Reshaping a nanobody interface against a DUF3168 protein

The target is a DUF3168 domain-containing protein from Micromonosporaceae: MAQTTARNPVNAVQKAIVTTLRADGALSGMLPGGVHDEPPERITGDYLRLGDHLSTPDNTMTTFGRQITTTLHVWTKSEGNKRGQDIANRVIELLDHKPAALDVDGHKIVIIRCEFDQALRDPNPLWRHHVIRFRINTEQED

The starting binder is a nanobody (VHH): QVQLQESGGGLVQAGGSLRLSCAASGSLSRYNVVGWYRQAPGKQREFVAISILQLGEAAGSVKGRFTISRDNAKNTVYLQMNSLEPEDTAVYYCNVQNRKPSYWGQGTQVTVSA

Structure prediction before any mutation:
């Protein structure tokens, strides 16, 4: 068998996250501003965007893999933190410990887990800001 | 309780660069979230960059130009600001937080001239 070159699936993983989150009706109903990798200049409703990510090699003796850390940002115009927390809880419900939720051609999602979530104290009185951090381990299949 | 002191601000021409530093009086490793915010005259303080568990990112308006980093061994947070524009003129504040009350620095002025 020809030897395969290790690949970094991080962009495909980011796309898979966006696809999964956009496909959920309950989450879409809570996010009139949508789910974005690159948000438009002006967003008029509550929204979620993908933040930056880190992808590092995580090989076994027989497989190529990546350890991916990614942050999701929820922005809401609401009184208090309840709406942002409800959105964050739904995102965690959709992704946490659910590797089958992400479809990435040529790579197995070994685990996806929430490592961190917090309402941030933002001095802007118009917007609330929640962050959700996921750790995602992948194994290359080909 | 931690005290934060920003430094590195000043006057710079458009297109230039600055590196802000934020020295903490105690261990930064106790705080999962560190960040930079800014307040321009007549505007509300706004998010600029955040570092969560050593992974940082910048706000969309400054993405690709500003980079946050932290060095827990030196108890210091940095903001590297490149390709500065006059609209970046503001007082920049360092912030650390957990679920308990957050702590803020006193700010450092950045002025970008045309």
């Amino acid at each position: 068998m020809a030897q395969t070159t290790a690949r970094n699936p991080v962009n495909a993983v980011q796309k898979a996250i966006v696809t999964t989150l956009r496909a959920d009706g309950a989450l879409s109903g809570m996010l009139p501003g949508g789910v974005h990798d690159e948000p438009p200049e002006r967003i008029t409703g509550d929204y979620l965007r993908l933040g930056d990510h880190l992808s590092t090699p995580d090989n076994t003796m027989t497989t190529f893999g990546r350890q991916i850390t990614t942050t999701l940002h929820v922005w809401t115009k609401s009184e208090g933190n309840k709406r942002g927390q409800d959105i964050a809880n739904r995102v965690i419900e959709l992704l946490d410990h659910k590797p089958a939720a992400l479809d990435v051609d040529g790579h197995k999602i070994v685990i996806i887990r929430c490592e961190f979530d917090q309402a941030l104290r933002d001095p802007n009185p118009l917007w609330r800001h929640h962050v959700i951090r996921f750790r995602i381990n992948t194994e290359q299949e080909d | 309780q931690v005290q934060l002191q920003e430094s590195g601000g000043g006057l710079v021409q458009a297109g230039g660069s600055l590196r802000l530093s934020c020295a903490a009086s105690g261990s930064l490793s106790r705080y999962n979230v560190v960040g930079w915010y800014r307040q321009a005259p007549g505007k509300q303080r706004e998010f600029v960059a955040i570092s969560i568990l050593q992974l940082g990112e910048a706000a969309g308006s400054v993405k690709g130009r500003f980079t946050i980093s932290r060095d827990n061994a030196k108890n210091t947070v940095y903001l590297q600001m490149n390709s500065l524009e006059p609209e970046d003129t503001a007082v920049y504040y360092c912030n650390v937080q957990n679920r308990k009350p957050s702590y803020w620095g006193q700010g450092t002025q950045v002025t970008v001239s045309a």

The site is a surface of target strands and an adjoining loop. The binder's CDR1 and CDR2 cover a largely hydrophobic patch formed by target F116, L120 and V131, and CDR2 continues past target R133 toward the more polar target D52 and H73. CDR3 makes hydrogen bonds along target residues D117 to R121, while the framework leans on target W75 and P123.

Numbering is sequential along each chain and follows no antibody scheme. Residues belong to the binder unless I assign them to the target. Each step starts from the best design so far, the template. All structures and binding effects here are computed estimates that still need experimental confirmation.

1. Consider L53N+P101V, which tends to improve predicted binding. N53 largely gives up the leucine's packing against target F116, and N32 and V33 lose that ring too. However, V101 grazes target R121, where proline made no lasting contact, while S102 and the R99 backbone also engage that arginine. Removing the proline may let CDR3 settle against the target loop. This becomes the template.

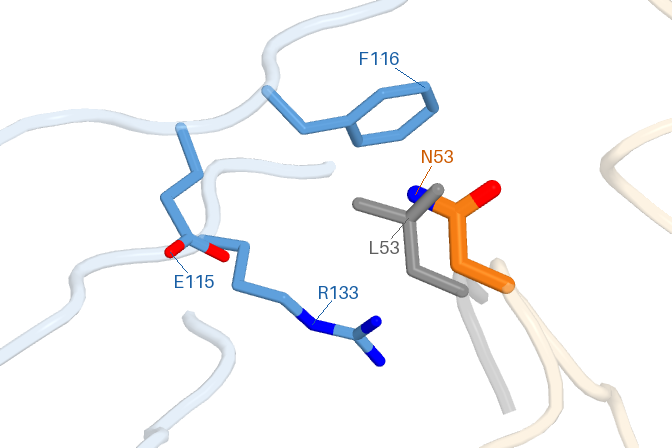
N53 replaces L53 beside target E115, F116 and R133, with the old side chain gray, the new one orange and target residues blue. Only one of the repeated predictions is pictured each time, with dashes for its possible hydrogen bonds; the text counts only contacts that most of the models share.

2. The modelled interaction of the N32R+L55P variant loses strength against the template. R32 lies against target F116, but P55 trades the leucine's contacts with target T69 and R133 for target H53, retaining target L54. The short, rigid proline may cost more than the arginine brings, and neither is kept.

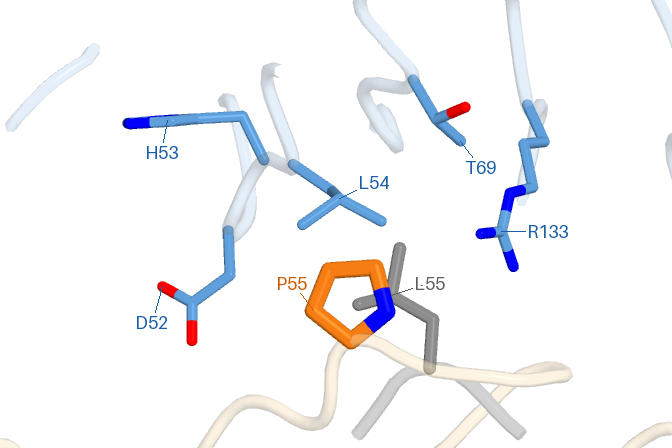
L55P is shown with target H53, L54, T69 and R133.

3. With I52V+L55H in place, the binder is predicted to match the template. The shorter V52 loses packing against target V131 and R133, but still touches target F116 and keeps its backbone hydrogen bond to target R133. H55 leaves target L54 and T69 while adding its own backbone bond to that arginine, perhaps in compensation. The template stands.

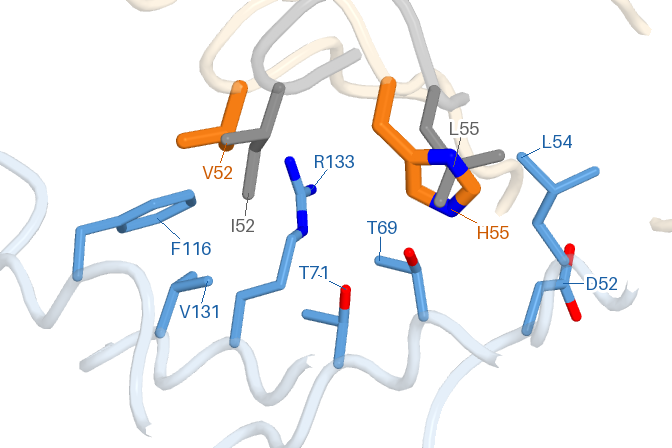
I52V+L55H is shown with target L54, T69, F116, V131 and R133.

4. Consider V33Q+I52T, which sharply weakens predicted binding. The variant has no reliable placement, so I can reason only from the old contacts: V33 rests on target L120, and I52 on target F116, V131 and R133. Burying polar groups there probably costs them their water without supplying new partners. The pair is dropped.

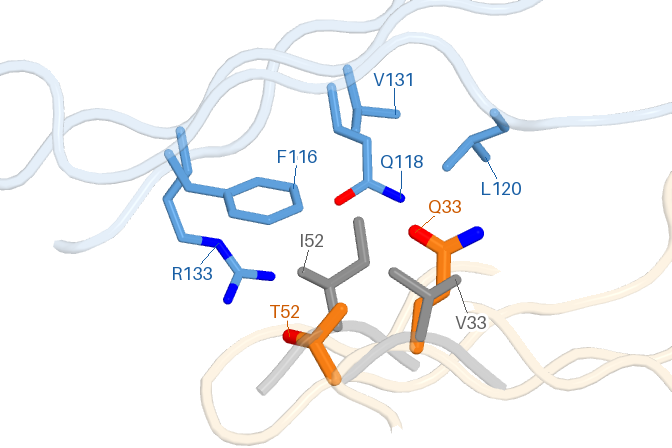
V33Q+I52T is laid onto the template's pose near target F116, L120, V131 and R133.

5. The interaction made by the L55T+G56Y variant is computed to be weaker than the template's. T55 still meets target L54 but no longer reaches target T69 or R133. Y56 forms a hydrogen bond to target D52, which glycine only brushed, but uses its backbone to do so. The ring seems to offer little in exchange for the lost packing, and the template stays.

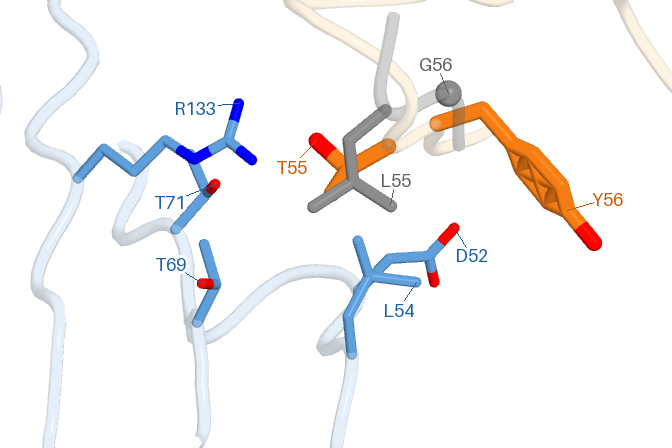
L55T+G56Y appears beside target D52, L54, T69 and R133.

6. With I52R+E57P in place, the binder is expected to fall far below the template. No dependable pose emerges. Arginine puts a positive charge where isoleucine packed beside target R133, and proline cannot reproduce the glutamate's hydrogen bonds to target H73 and the target D52 backbone. Either could be responsible, and both are discarded.

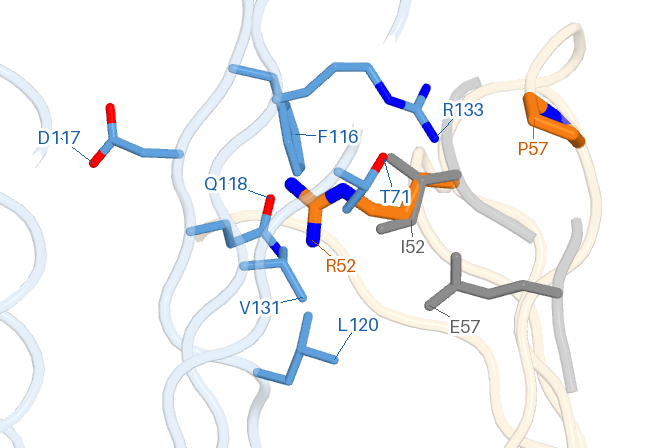
I52R+E57P is overlaid on the template's pose with target T71, F116, V131 and R133.

7. Consider N53F+E57D, which tends to leave predicted binding alone. D57 preserves the glutamate's contacts, including its closeness to the like charge of target D52. F53 packs against target F116, as N32 and V33 now do again. The contacts do not explain why this extra packing brings no clear gain, and the template is unchanged.

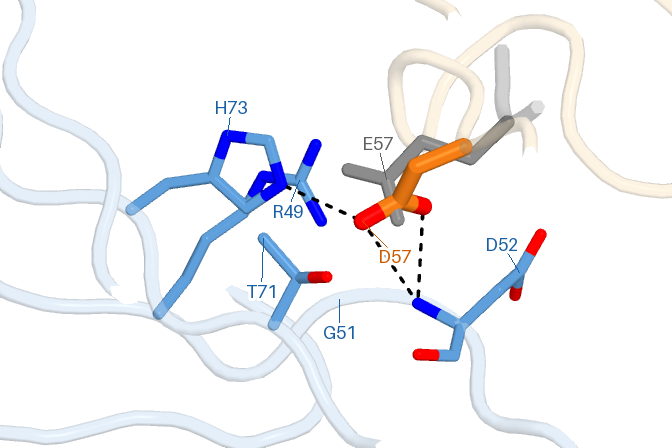
E57D is shown with target G51, D52 and H73.

8. The predicted interaction of the E57I+R99L variant loses a great deal of strength against the template. Its pose is too uncertain to interpret. In the template, E57 hydrogen bonds to target H73 and the target D52 backbone, and R99 to the target D117 backbone. Hydrocarbon side chains cannot make such bonds, a plausible reason for the loss. Neither is retained.

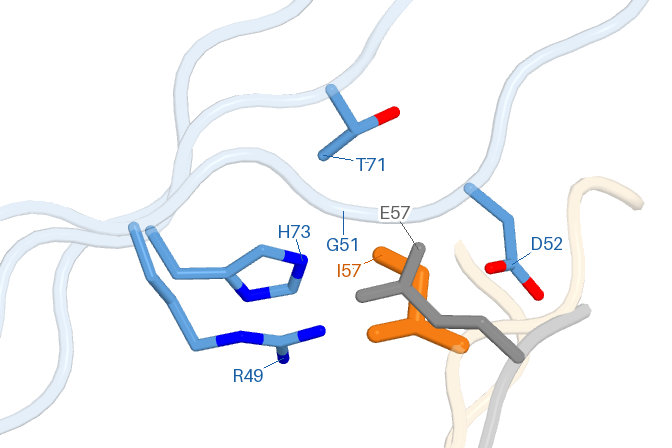
E57I is laid onto the template's pose beside target G51, D52 and H73.

9. With E57Q+V101I in place, the modelled binder appears to equal the template. Q57 leaves target G51 and D52, keeps a hydrogen bond to target H73, adds one to target W75 and rests against target R49. A negative charge therefore seems dispensable here. I101, like valine, only skims target R121. We keep the template.

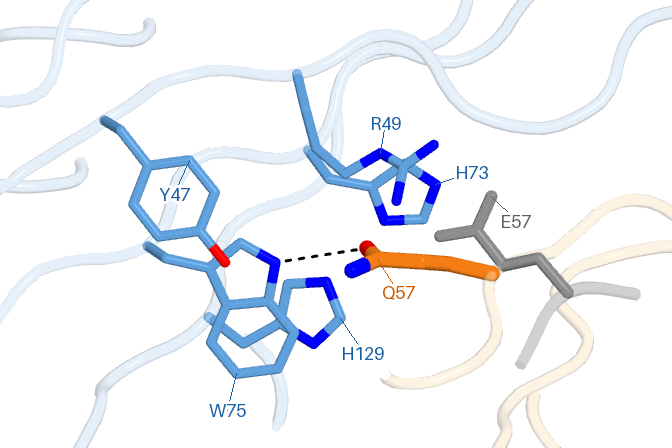
E57Q is shown near target R49, H73 and W75, with the old binder laid onto the new pose.

10. Consider I52P+G56V, which greatly worsens computed binding. There is no trustworthy pose to inspect. Proline removes the amide hydrogen and restricts the backbone at a position that bonds to target R133, while valine may stiffen CDR2 where glycine passes target D52. I suspect the loop's shape suffers along with its packing. The pair is set aside.

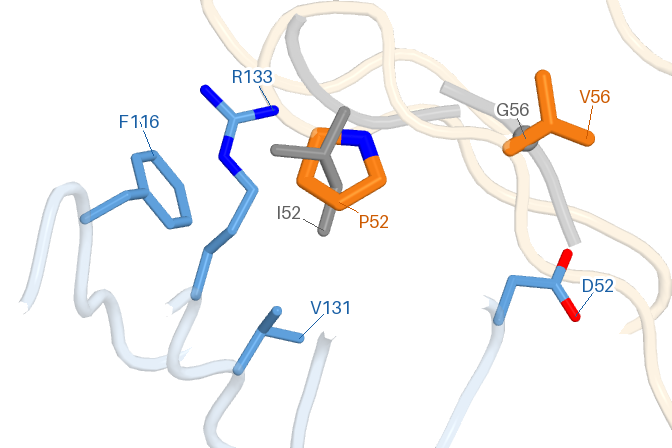
I52P+G56V appears with target D52, F116, V131 and R133.

11. The interaction made by the E57V+R99L variant is predicted to weaken relative to the template. V57 touches target R49, G51 and H73, and L99 touches target Q118, but the hydrogen bonds from these positions are gone, and the pair is not kept. Only residue 57 differs from step 8, so in this background valine is less damaging than isoleucine, possibly because it is smaller.

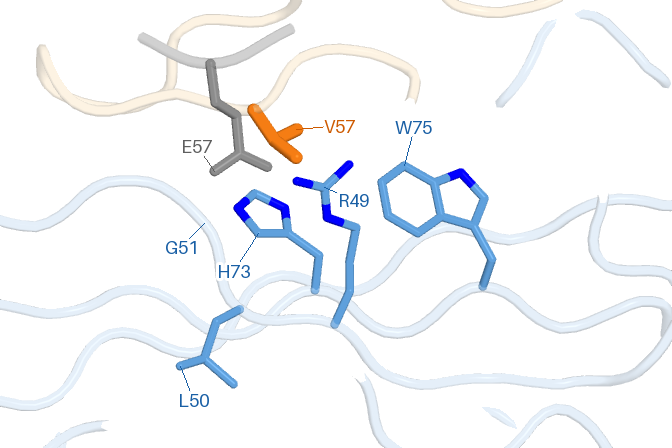
E57V is shown near target R49, G51 and H73, with the old binder overlaid on the new pose.

12. With I50V+G56D in place, predicted binding stays about level with the template. V50 retreats to a glancing contact with target L120, and D56, like glycine, hardly meets target D52. E57 loses its bond to the target D52 backbone, but N53 gains packing with target F116 and a backbone bond to target R133. These shifts may cancel, and the template remains.

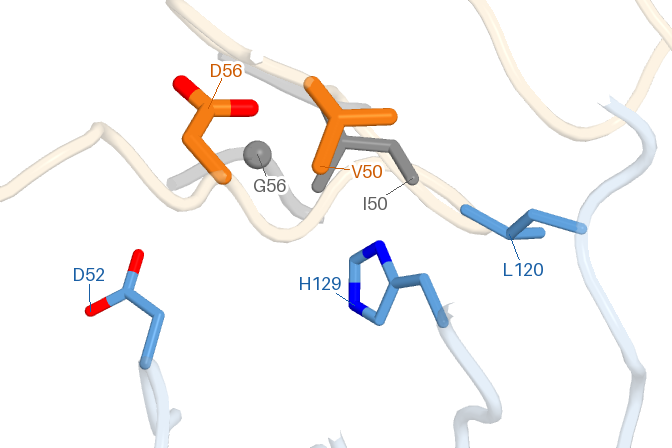
I50V+G56D is shown beside target D52, L120 and H129.

13. Consider N32K+S102G, which tends to strengthen modelled binding. K32 lies against target F116, which asparagine only grazed, and lysine's methylene chain is a reasonable partner for an aromatic ring. G102 mostly releases target R121. Meanwhile V33 regains target F116, F47 reaches target H129, and Q97 hydrogen bonds to target Q118. Better coverage of the ring or a more pliable CDR3 could explain the gain. Both changes enter the template.

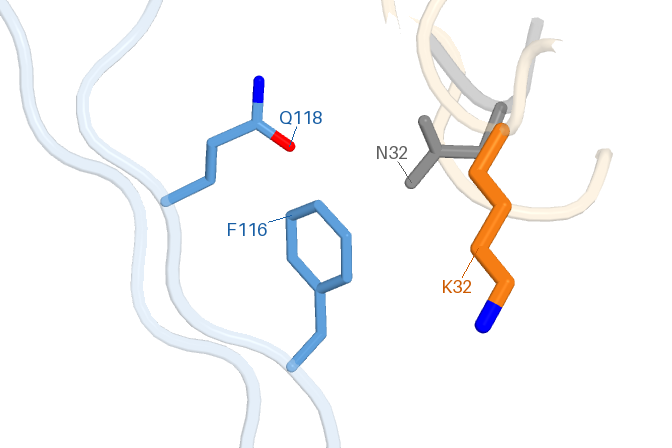
N32K is shown with target F116 and Q118.

14. The computed interaction of the I52Q+V101L variant is far weaker than the new template's. No convincing placement is found. V101 had only a light touch on target R121, whereas I52 packed against target F116, V131 and R133. I therefore suspect the polar glutamine, although the pairing prevents a firm assignment. Neither goes forward.

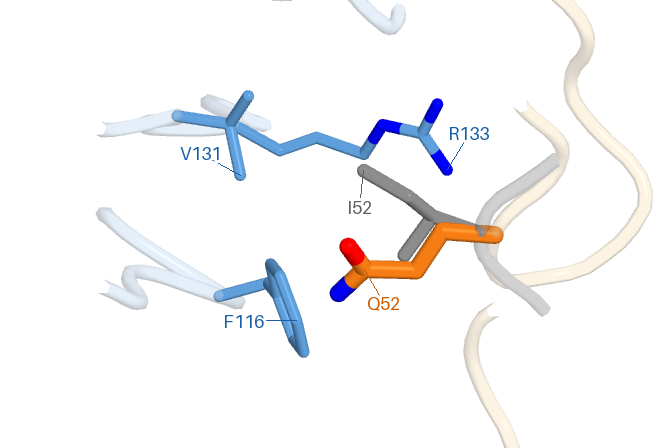
I52Q is laid onto the template's pose among target F116, V131 and R133.

15. With K100N+V101P in place, the binder is expected to underperform the template. N100 loses the backbone hydrogen bond that K100 made to target R121, and P101 has no persistent contact. Bonds from N98 to target R121 and from Q97 to target Q118 also disappear. This wider loosening fits the idea that proline hinders CDR3, though K100N may contribute. The template holds.

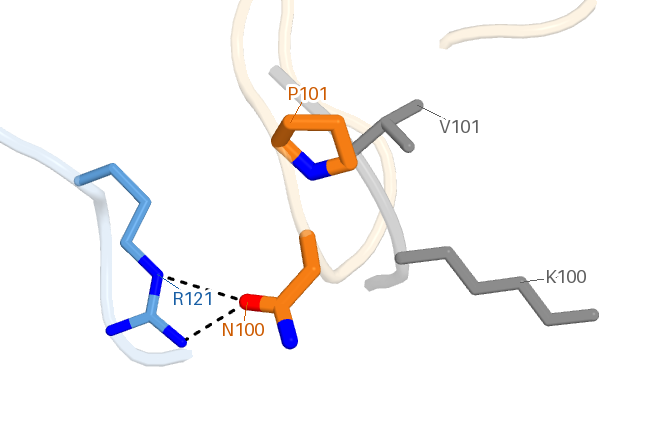
K100N+V101P appears beside target R121.

16. Consider N53L+L55Q, which is predicted to improve binding. N53 had no stable contact in this template, and the restored leucine packs against target E115 and F116. Q55 keeps packing with target L54 and R133 and now hydrogen bonds to target T69, although the backbone bond to target R133 is lost. Glutamine seems to combine sufficient reach with a tip suited to threonine's hydroxyl. The changes are carried forward together, their separate contributions unknown.

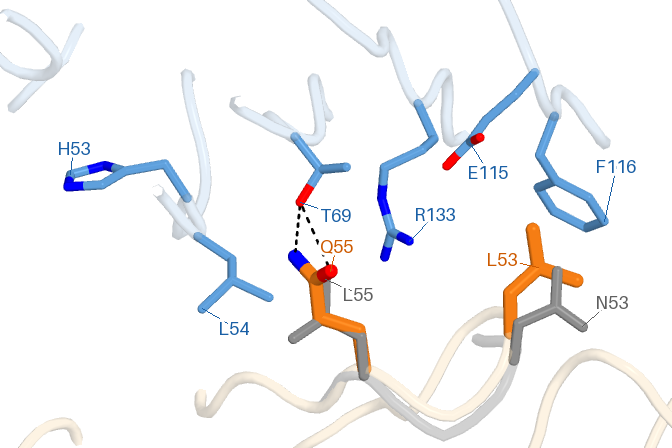
N53L+L55Q is shown with target L54, T69, E115, F116 and R133.

17. The modelled interaction of the Q55D+E57R variant loses strength against the template. D55 forms a salt bridge with target R133 but abandons target L54 and T69. R57 gives up the glutamate's hydrogen bonds and lies on target L54, close to the positive charge of target R133. The salt bridge apparently cannot repay these costs, and the pair is dropped.

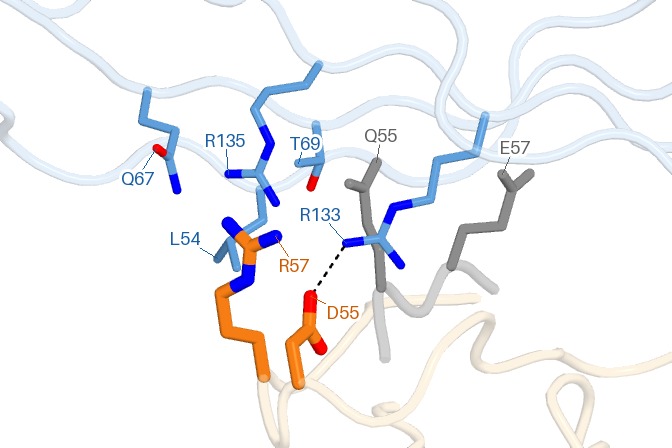
Q55D+E57R is shown near target L54, T69 and R133, with the old binder laid onto the new pose.

18. With L53H+Q97M in place, the binder is predicted to trail the template by a wide margin. Its placement is unresolved. Methionine cannot replace the hydrogen bonds from Q97 to target Q118 and the target R121 backbone, and histidine may suit target F116 less well than leucine. Since position 53 has accepted quite different residues, Q97M is my likelier suspect. Neither is adopted.

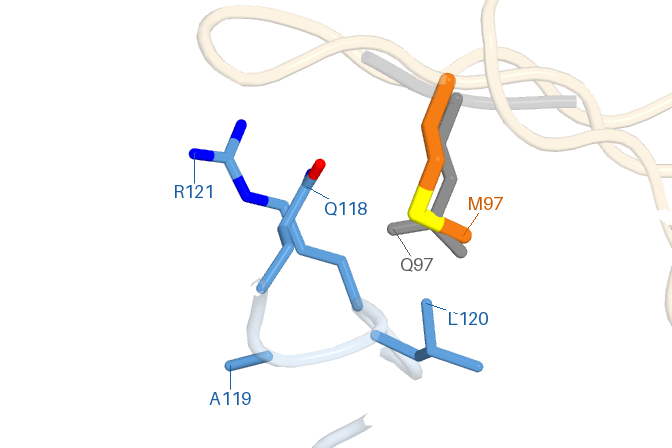
Q97M is shown beside target Q118, L120 and R121.

The best design overall comes from step 16. It differs from the start by N32K+L55Q+P101V+S102G and is predicted to bind far better, with moderate confidence in the modelled interface.

Its sequence is: QVQLQESGGGLVQAGGSLRLSCAASGSLSRYKVVGWYRQAPGKQREFVAISILQQGEAAGSVKGRFTISRDNAKNTVYLQMNSLEPEDTAVYYCNVQNRKVGYWGQGTQVTVSA

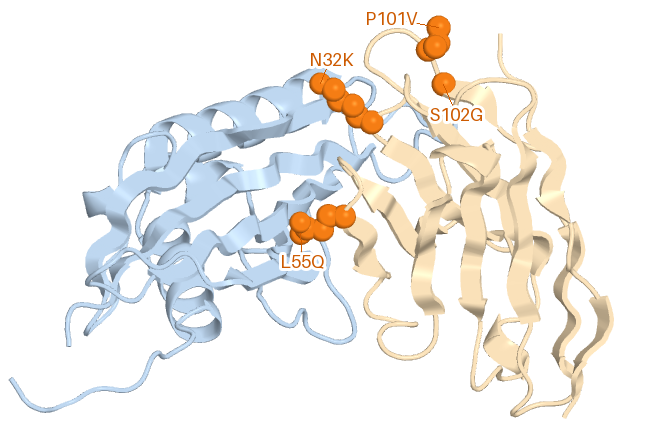
The final complex has the target in pale blue and the binder in pale orange, with side chains that differ from the start as orange spheres.

For this target, the predictions favor a hydrophobic center flanked by hydrogen bonds. At the center, position 52 prefers a branched aliphatic side chain against target F116, with its backbone bonded to target R133. Isoleucine serves, and valine appears tolerable. K32, V33, I50 and L53 complete the cover over target F116 and L120, while framework residues F47 and W104 extend the packing and K63 pairs with target D52.

Along CDR2, the favored design has glutamine at 55, long enough to pack and also bond to target T69. Position 57 accepts glutamate, aspartate or glutamine, each able to hydrogen bond to target H73. In CDR3, the predictions favor keeping Q97 and R99, with V101 and G102 in a loop whose backbone engages target Q118 and R121.

They argue against polar residues or proline at 52, proline or short polar residues at 55, aliphatic residues, proline or arginine at 57, methionine at 97, and proline at 101. Because every step changes a pair of residues, these preferences are inferences, firmest at 52 and 57, where the pattern recurs with different partners.